# Reading nanobody mutations against uridylate kinase

A helical tyrosine marks this site on uridylate kinase from a Euryarchaeota archaeon, offering both its ring and its backbone to a nanobody binder.

Target sequence: MQDTIVIALGGSLLSSDESDKIDLWKIDFVNLIGSVLDSGMKIFIVVGGGKLARINISKAKKEGVDDEFKLDLIGIDATRENAREIIELFQNVQNLNKNVPQSIEEVSKSFENYDLTIMGGTVPGHTTDTVAIKLAKEIKSKLVVIATNVSHVYTGDPRKDRNATPIEKLSLKELGELSGVGKSIQPGSSFAVDPIGVSLAMDNNLPLVILNGHDVENLRKAIYGEPFKGTIVYGDD

Starting nanobody: QVQLVESGGGLVQAEGSLRLSCLVSGDLFDLFAKGWYRQAPGKQREFVARIYFIGKTEYADSVRGRFTISKDNSKKTLYLQMGSLQPEDTAVYYCRLSSQDSYWGQGTQVTVSS

Co-folded model of the target and the binder:
Amino acid sequence: MQDTIVIALGGSLLSSDESDKIDLWKIDFVNLIGSVLDSGMKIFIVVGGGKLARINISKAKKEGVDDEFKLDLIGIDATRENAREIIELFQNVQNLNKNVPQSIEEVSKSFENYDLTIMGGTVPGHTTDTVAIKLAKEIKSKLVVIATNVSHVYTGDPRKDRNATPIEKLSLKELGELSGVGKSIQPGSSFAVDPIGVSLAMDNNLPLVILNGHDVENLRKAIYGEPFKGTIVYGDD
Amino acid sequence: QVQLVESGGGLVQAEGSLRLSCLVSGDLFDLFAKGWYRQAPGKQREFVARIYFIGKTEYADSVRGRFTISKDNSKKTLYLQMGSLQPEDTAVYYCRLSSQDSYWGQGTQVTVSS
Repeated sequence: MQDTIVIALGGSLLSSDESDKIDLWKIDFVNLIGSVLDSGMKIFIVVGGGKLARINISKAKKEGVDDEFKLDLIGIDATRENAREIIELFQNVQNLNKNVPQSIEEVSKSFENYDLTIMGGTVPGHTTDTVAIKLAKEIKSKLVVIATNVSHVYTGDPRKDRNATPIEKLSLKELGELSGVGKSIQPGSSFAVDPIGVSLAMDNNLPLVILNGHDVENLRKAIYGEPFKGTIVYGDD
Repeated sequence: QVQLVESGGGLVQAEGSLRLSCLVSGDLFDLFAKGWYRQAPGKQREFVARIYFIGKTEYADSVRGRFTISKDNSKKTLYLQMGSLQPEDTAVYYCRLSSQDSYWGQGTQVTVSS
């Protein structure tokens, strides 16, 4: 069986204050993905909306759009635009899927044809992380890497709780408890994986890695299975 | 609790072969870089071979071409096939699993007689 990796690529990683930094990041990222493809892995990247989604949604609200379903679709469109931008970085990859799949079913149907697939959102109400975890379940991936603008899962929301500390590793069950899975309690912070995604990972005993994706060498370490700066969430036995 | 148990060591004649095994308990086997180290009497522990999660391998220069690292994810077992053994390969061989923490086995003795 060919091994697969699913990467949830936070949209915040695609917008930088400095164009030189984002260009260097893109070069390093392309090189990393290339090295993983050369090892014989299949790679699936789910790209978030980030700043683009927030801008497009804000613009639509100012123009009078207040239907949450329509606003979610606008956000999804932004994720797909970001995905197409990422696809453009990999035009020299032979087995690149040049289309942006719009559903997990579409990915599953074309799974065997491509080594690199890049997509955005699927349906309203699902975050980038949830889409990545659902995809990993469907294709039986061994790992989901959540590359975002935060370095760790914390014991609480570090923006609201100055006593919150970073967690280096925890079980899926412990993550579920922190995230409020199966309860009406608000999650502890915006740095946690959303409860829908966590519930899916728990149900499938699917390990997760959470890290700051700005540091591409750190991302490489996590993908290679080396010690890295971030959180490893491992399965419960 | 992660536990690593090495086996397959023993006494072998020079130019002979041995296959070491390392059985890993728990879910961490699949995700992390794993490898073999060795420590000869009076020397520091030294790297022998590593296999990364993505399947890439790395070898110390002293064993390249003679040793082969491999894994079986379904059996949670790491292997080291050692060929063309020399007396200088005599050491205690340790299995290591690198994660956010390091995990080590208790070691298995390999003795290569001339």

All structures and binding effects here are computed predictions, not experimental findings. Numbering is sequential along each chain and follows no antibody scheme.

That tyrosine is target Y224, and the binder's CDR2 gathers around it. CDR1 lies against target L143, P207, I232 and Y234, while CDR3 reaches target E168 and K169. Each design mutates binder residues in the current lead, initially the starting nanobody.

## 1. D30Y

What happens when D30Y puts an aromatic ring into CDR1?

The mutation is predicted to be deleterious. D30 has no stable partner, whereas Y30 rests against target K142. Binder F53 loses both K142 and its backbone hydrogen bond with target Y224, and binder I54 loses target I223. These losses may outweigh new polar contacts with target D3 and G225.

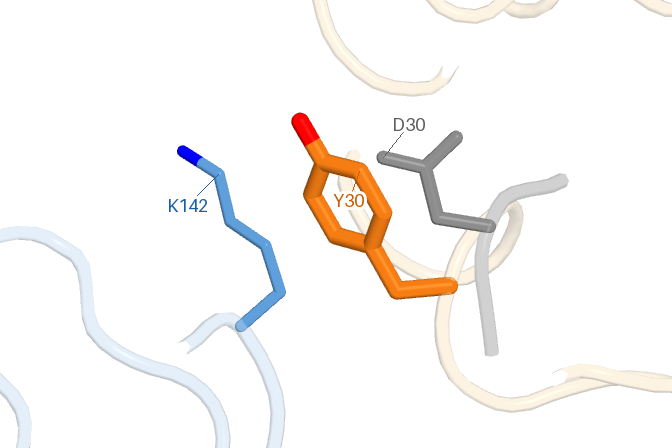
D30Y beside target K142, with the old side chain gray, the new one orange and the target blue. Only one of the repeated predictions is pictured each time, with dashes for its possible hydrogen bonds; a bond that most other predictions lack is treated as absent in the text.

## 2. D27P/L28F/S98N

How does the starting nanobody respond to D27P/L28F/S98N?

This combination is predicted to be beneficial and becomes the current lead. In CDR1, D27 sits near the like-charged target D237; proline removes that charge and lies against target Y234. F28 keeps leucine's contact with Y234, and N98 in CDR3 settles against target P227, which serine only grazes. Less repulsion and fuller packing plausibly help, but no single mutation can be credited.

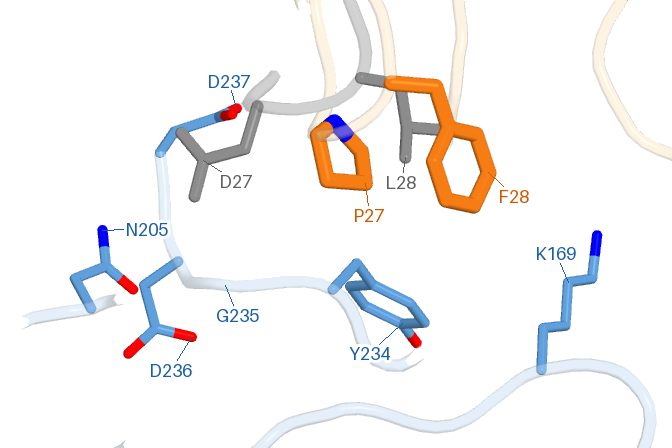
D27P/L28F near target K169, Y234 and D237.

## 3. Q100F

What follows when Q100F trades an amide for a ring in CDR3?

The trade is predicted to be beneficial and is carried forward. Glutamine touches target P227 and hydrogen-bonds to the backbone of target F228. Phenylalanine instead packs against target E168, F228 and I232, suggesting that covering this partly hydrophobic patch is worth more than the hydrogen bond.

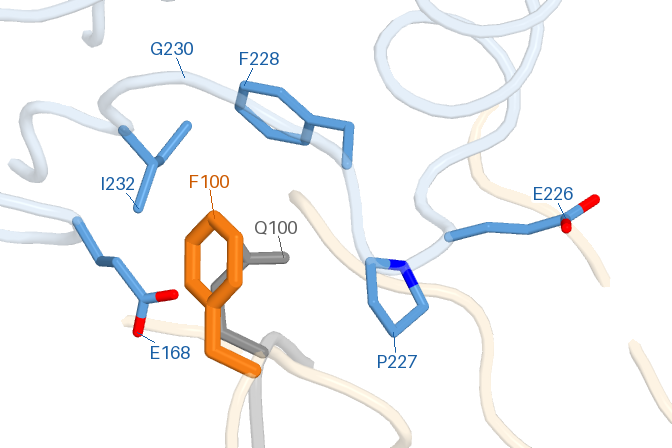
Q100F among target E168, P227, F228 and I232.

## 4. F32N/K56D/F100Q

How does the more polar set F32N/K56D/F100Q fare?

It is predicted to be strongly deleterious. F32 covers target G225, E226 and I232, but N32 hardly reaches that surface. Position 56 stays marginal near target Y224, Q100 gives up target I232, and the binder shifts. Undoing design 3 probably contributes, as may removing the CDR1 ring.

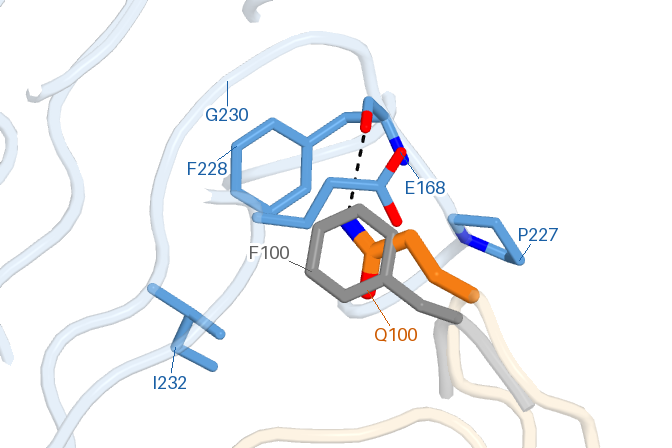
F100Q with target E168, F228 and I232.

## 5. D30Y

What does D30Y do in the current lead?

Here it is predicted to be strongly deleterious. Tyrosine again replaces an unengaged aspartate and meets target K142, while binder F100 gains target P227. These contacts do not explain the penalty.

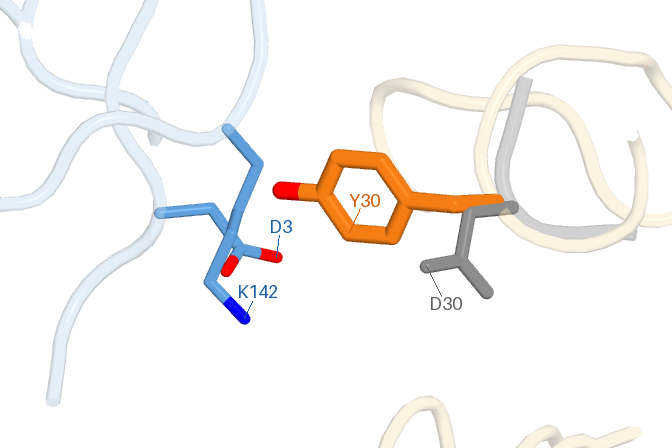
D30Y near target D3 and K142.

## 6. Y52R

What is the effect of a positive charge in CDR2, through Y52R?

A strongly deleterious effect is predicted. Y52 lies against target Y224 and E226; with arginine, the binder cannot be placed reliably. Although arginine could in principle pair with E226, the tyrosine's shape seems to matter more.

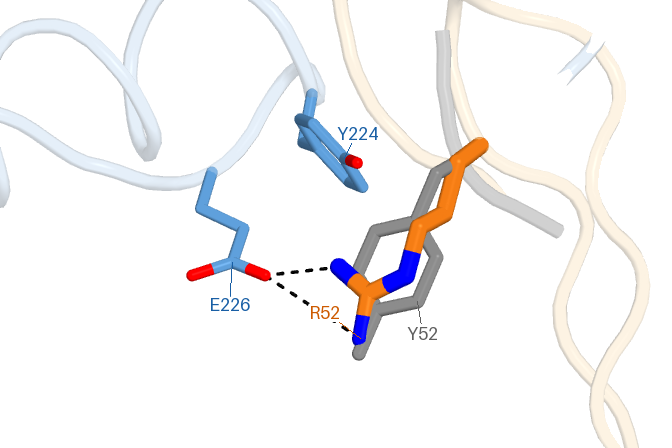
Y52R beside target Y224 and E226.

## 7. F28Y/Y52D/F53Y

Where does F28Y/Y52D/F53Y leave the binder?

The set is predicted to be strongly deleterious. In the current lead, F28 contacts target K169 and Y234, and F53 contacts target I5, K142 and L143. The variant has no dependable binding geometry. Replacing the Y52 ring with an acid near target E226 is a plausible cause, though the added hydroxyls may contribute.

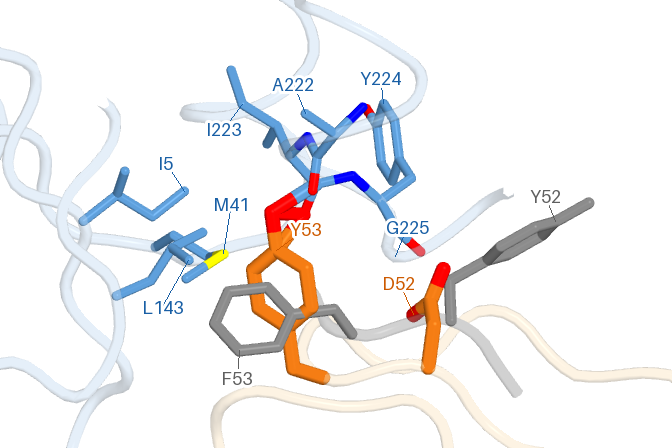
Y52D/F53Y with target I5, L143 and Y224.

## 8. F32D/K56R/F100L

What results from F32D/K56R/F100L?

Together these are predicted to be strongly deleterious, and no convincing complex forms. Both rings that meet target I232 disappear, one replaced by a charge that would be costly to bury. That seems a likelier cause than changing K56, which only brushes target Y224.

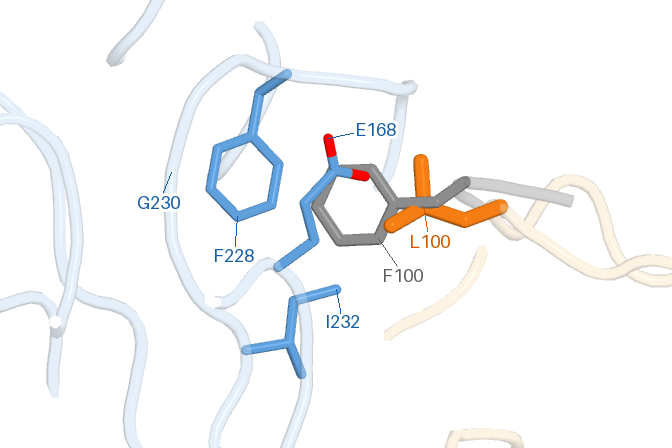
F100L near target E168, F228 and I232.

## 9. Y52R/S99L/Y103E

How does Y52R behave within Y52R/S99L/Y103E?

The design is predicted to be strongly deleterious, with its placement uncertain. Before mutation, S99 and Y103 only skim target P227 and K169, respectively. Y52R could account for the result alone, so little can be inferred about its companions.

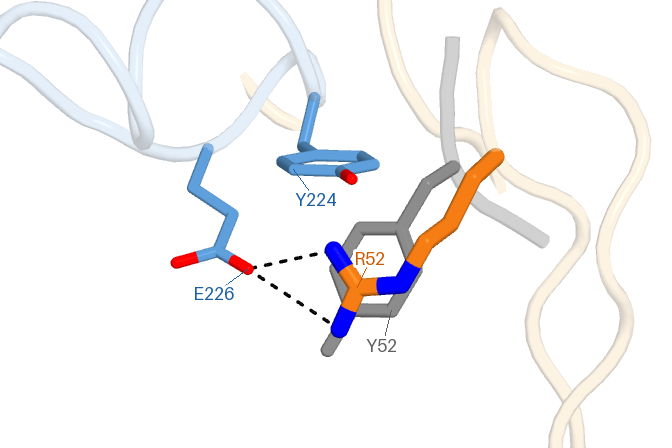
Y52R with target Y224 and E226.

## 10. Y52P

What if Y52P puts proline into CDR2?

Proline is predicted to be strongly deleterious, leaving no reliable docking arrangement. It removes the aromatic surface facing target Y224 and E226, and may also distort the neighboring backbone, where binder F53 hydrogen-bonds to Y224.

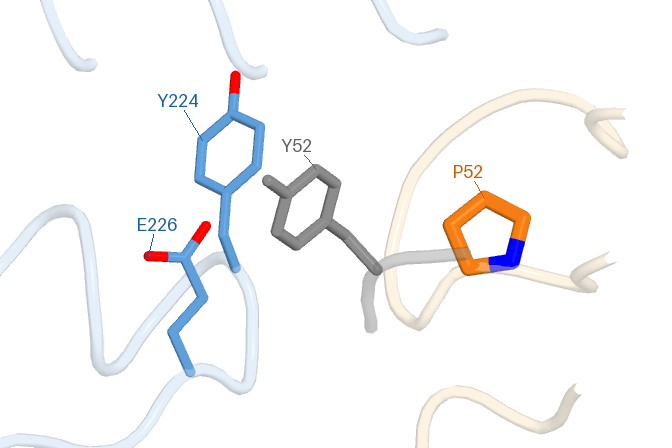
Y52P beside target Y224 and E226.

## 11. F32Y

How much does the hydroxyl added by F32Y matter?

The addition is predicted to be deleterious. Phenylalanine contacts target G225, E226 and I232, whereas tyrosine retains only I232. The hydroxyl gains no hydrogen bond to the target and may be awkward to accommodate.

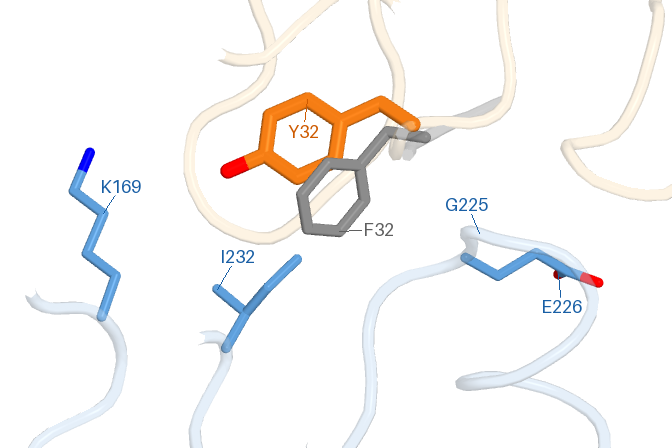
F32Y among target G225, E226 and I232.

## 12. Y52R/S99L/F100R

What comes of changing CDR2 and CDR3 with Y52R/S99L/F100R?

The predicted effect is strongly deleterious, and the binder finds no well-defined position. Besides the loss of Y52, a charge replaces the ring against target F228 and I232. Both changes probably hurt, while the role of the peripheral S99L is unresolved.

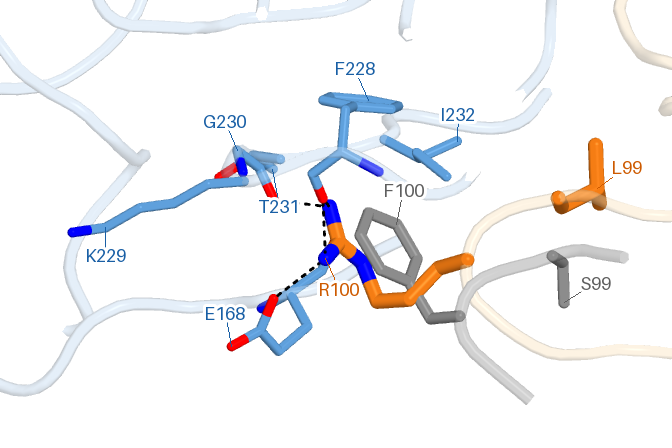
S99L/F100R near target E168, F228 and I232.

## 13. F53R

How does arginine fare one position along CDR2, as F53R?

This mutation is predicted to be beneficial and joins the current lead. R53 keeps the packing against target L143 and the backbone hydrogen bond with target Y224, but gives up target I5 and K142. Binder F100 gains target P227, while binder F32 loses target G225. Arginine's aliphatic stem may supply enough packing while its tip stays solvated, though the contacts do not clearly explain the gain.

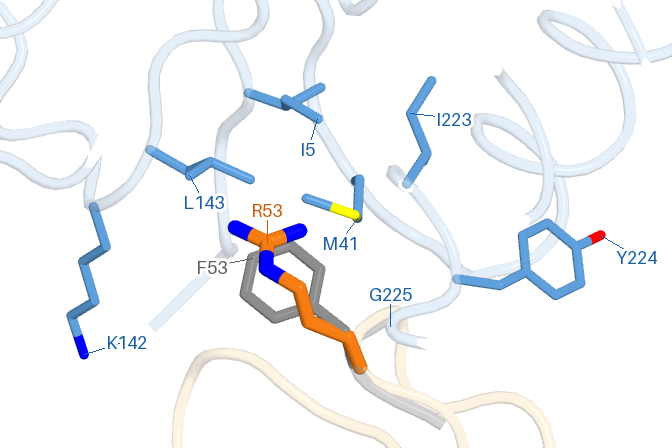
F53R with target I5, K142, L143 and Y224.

## 14. Y52L/N98R/F100L

What does Y52L/N98R/F100L do to the current lead?

It is predicted to be strongly deleterious. L52 and R98 keep their predecessors' partners, but L100 holds only target E168, losing P227, F228 and I232. Binder L31 also leaves target I232 and Y234, and binder I54 loses its hydrogen bond to target S39. Leucines may be too small to replace the rings, although no mutation is isolated here.

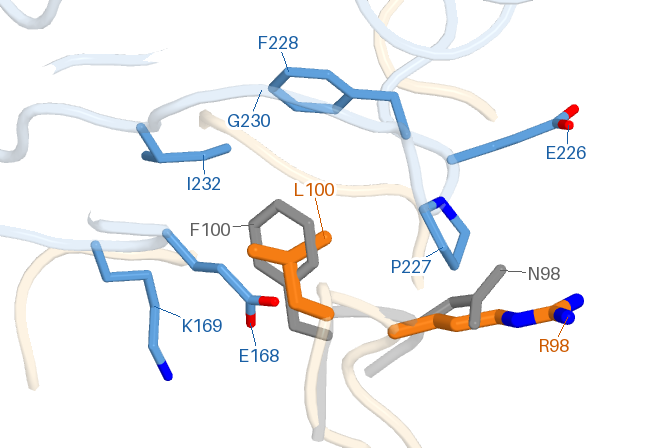
N98R/F100L among target E168, P227, F228 and I232.

## 15. F32L

What changes when F32L makes this CDR1 side chain aliphatic?

The swap is predicted to be neutral, so the current lead keeps F32. Leucine only grazes target I232, where phenylalanine packs, and binder L31 and F100 lose that residue too. The contacts do not show why this costs so little, but the position appears to tolerate a smaller hydrophobe.

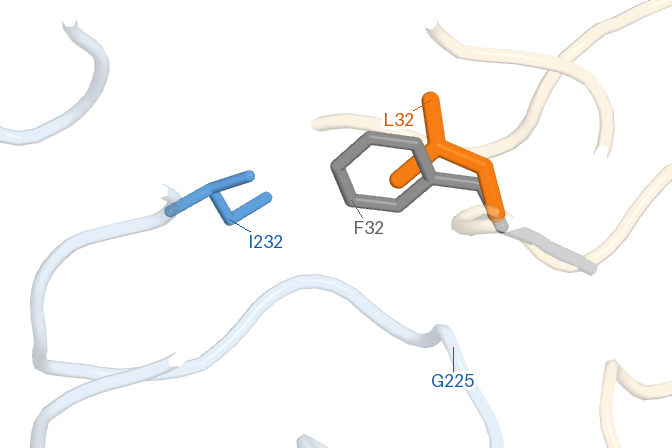
F32L beside target G225 and I232.

## 16. I54H/K56T/S99G

How does the interface respond to I54H/K56T/S99G?

These mutations are predicted to be strongly deleterious and yield no trustworthy complex. I54 normally nestles among target V36, S39, M41, I223 and Y224, while K56 hydrogen-bonds to the backbone of target S35. Histidine probably suits that largely nonpolar pocket poorly, though threonine's shorter reach and glycine's flexibility may also count.

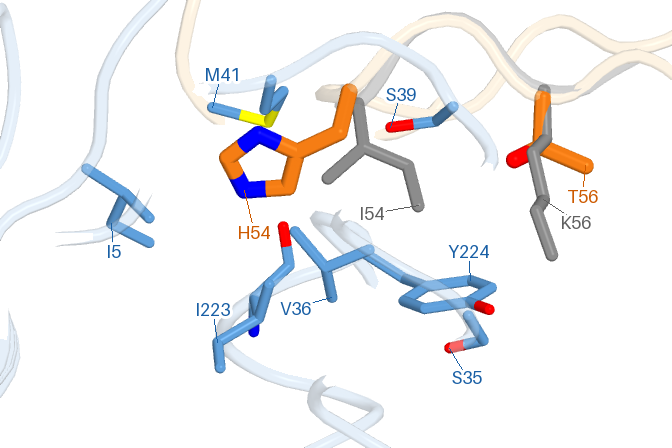
I54H/K56T laid onto the current lead's pose, near target S35, V36, M41, I223 and Y224.

## 17. L31Y/S99A/D101V

What is the net effect of L31Y/S99A/D101V?

On balance it is predicted to be deleterious. Y31 keeps leucine's contacts with target P207, I232 and Y234 and adds a hydrogen bond to the backbone of target G235. Position 99 stays marginal, while V101 forfeits aspartate's salt bridge with target K169. That loss may outweigh the new bond.

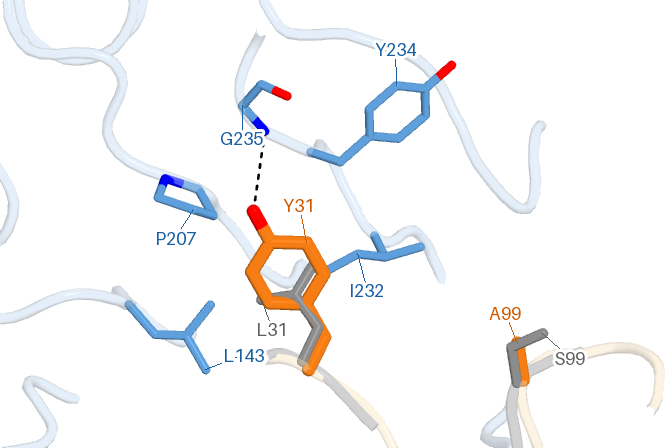
L31Y/S99A with target P207, I232, Y234 and G235.

## What this target wants

Design 13 is the best overall. It carries D27P/L28F/F53R/S98N/Q100F, together predicted to be strongly beneficial relative to the start, and its interface is modelled with confidence.

Final nanobody: QVQLVESGGGLVQAEGSLRLSCLVSGPFFDLFAKGWYRQAPGKQREFVARIYRIGKTEYADSVRGRFTISKDNSKKTLYLQMGSLQPEDTAVYYCRLNSFDSYWGQGTQVTVSS

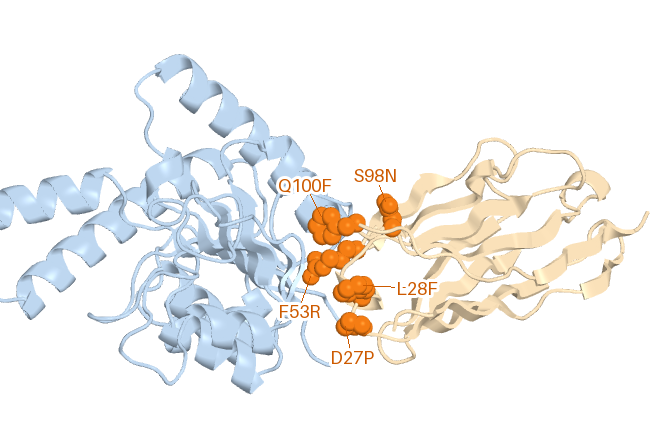
The final complex, with the target pale blue, the binder pale orange and side chains that differ from the start as orange spheres.

In CDR2, the predictions favor tyrosine at 52 against target Y224 and E226, isoleucine at 54 in the adjoining pocket, and arginine at 53, which preserves the backbone bond to Y224. In CDR1, they favor nonpolar residues at 27, 28 and 31 around target Y234, and phenylalanine or leucine at 32, beside the backbone bond from binder A33 to target G225. In CDR3, they favor phenylalanine at 100 over target F228 and I232, probably supported by N98 against target P227 and an acid at 101 for target K169.

The predictions argue against replacing binder Y52 and against tyrosine at 30 or 32. Less certainly, since the evidence comes from combined mutations, they disfavor an acid at 27, polar residues at 32 or 54, and leucine or arginine at 100.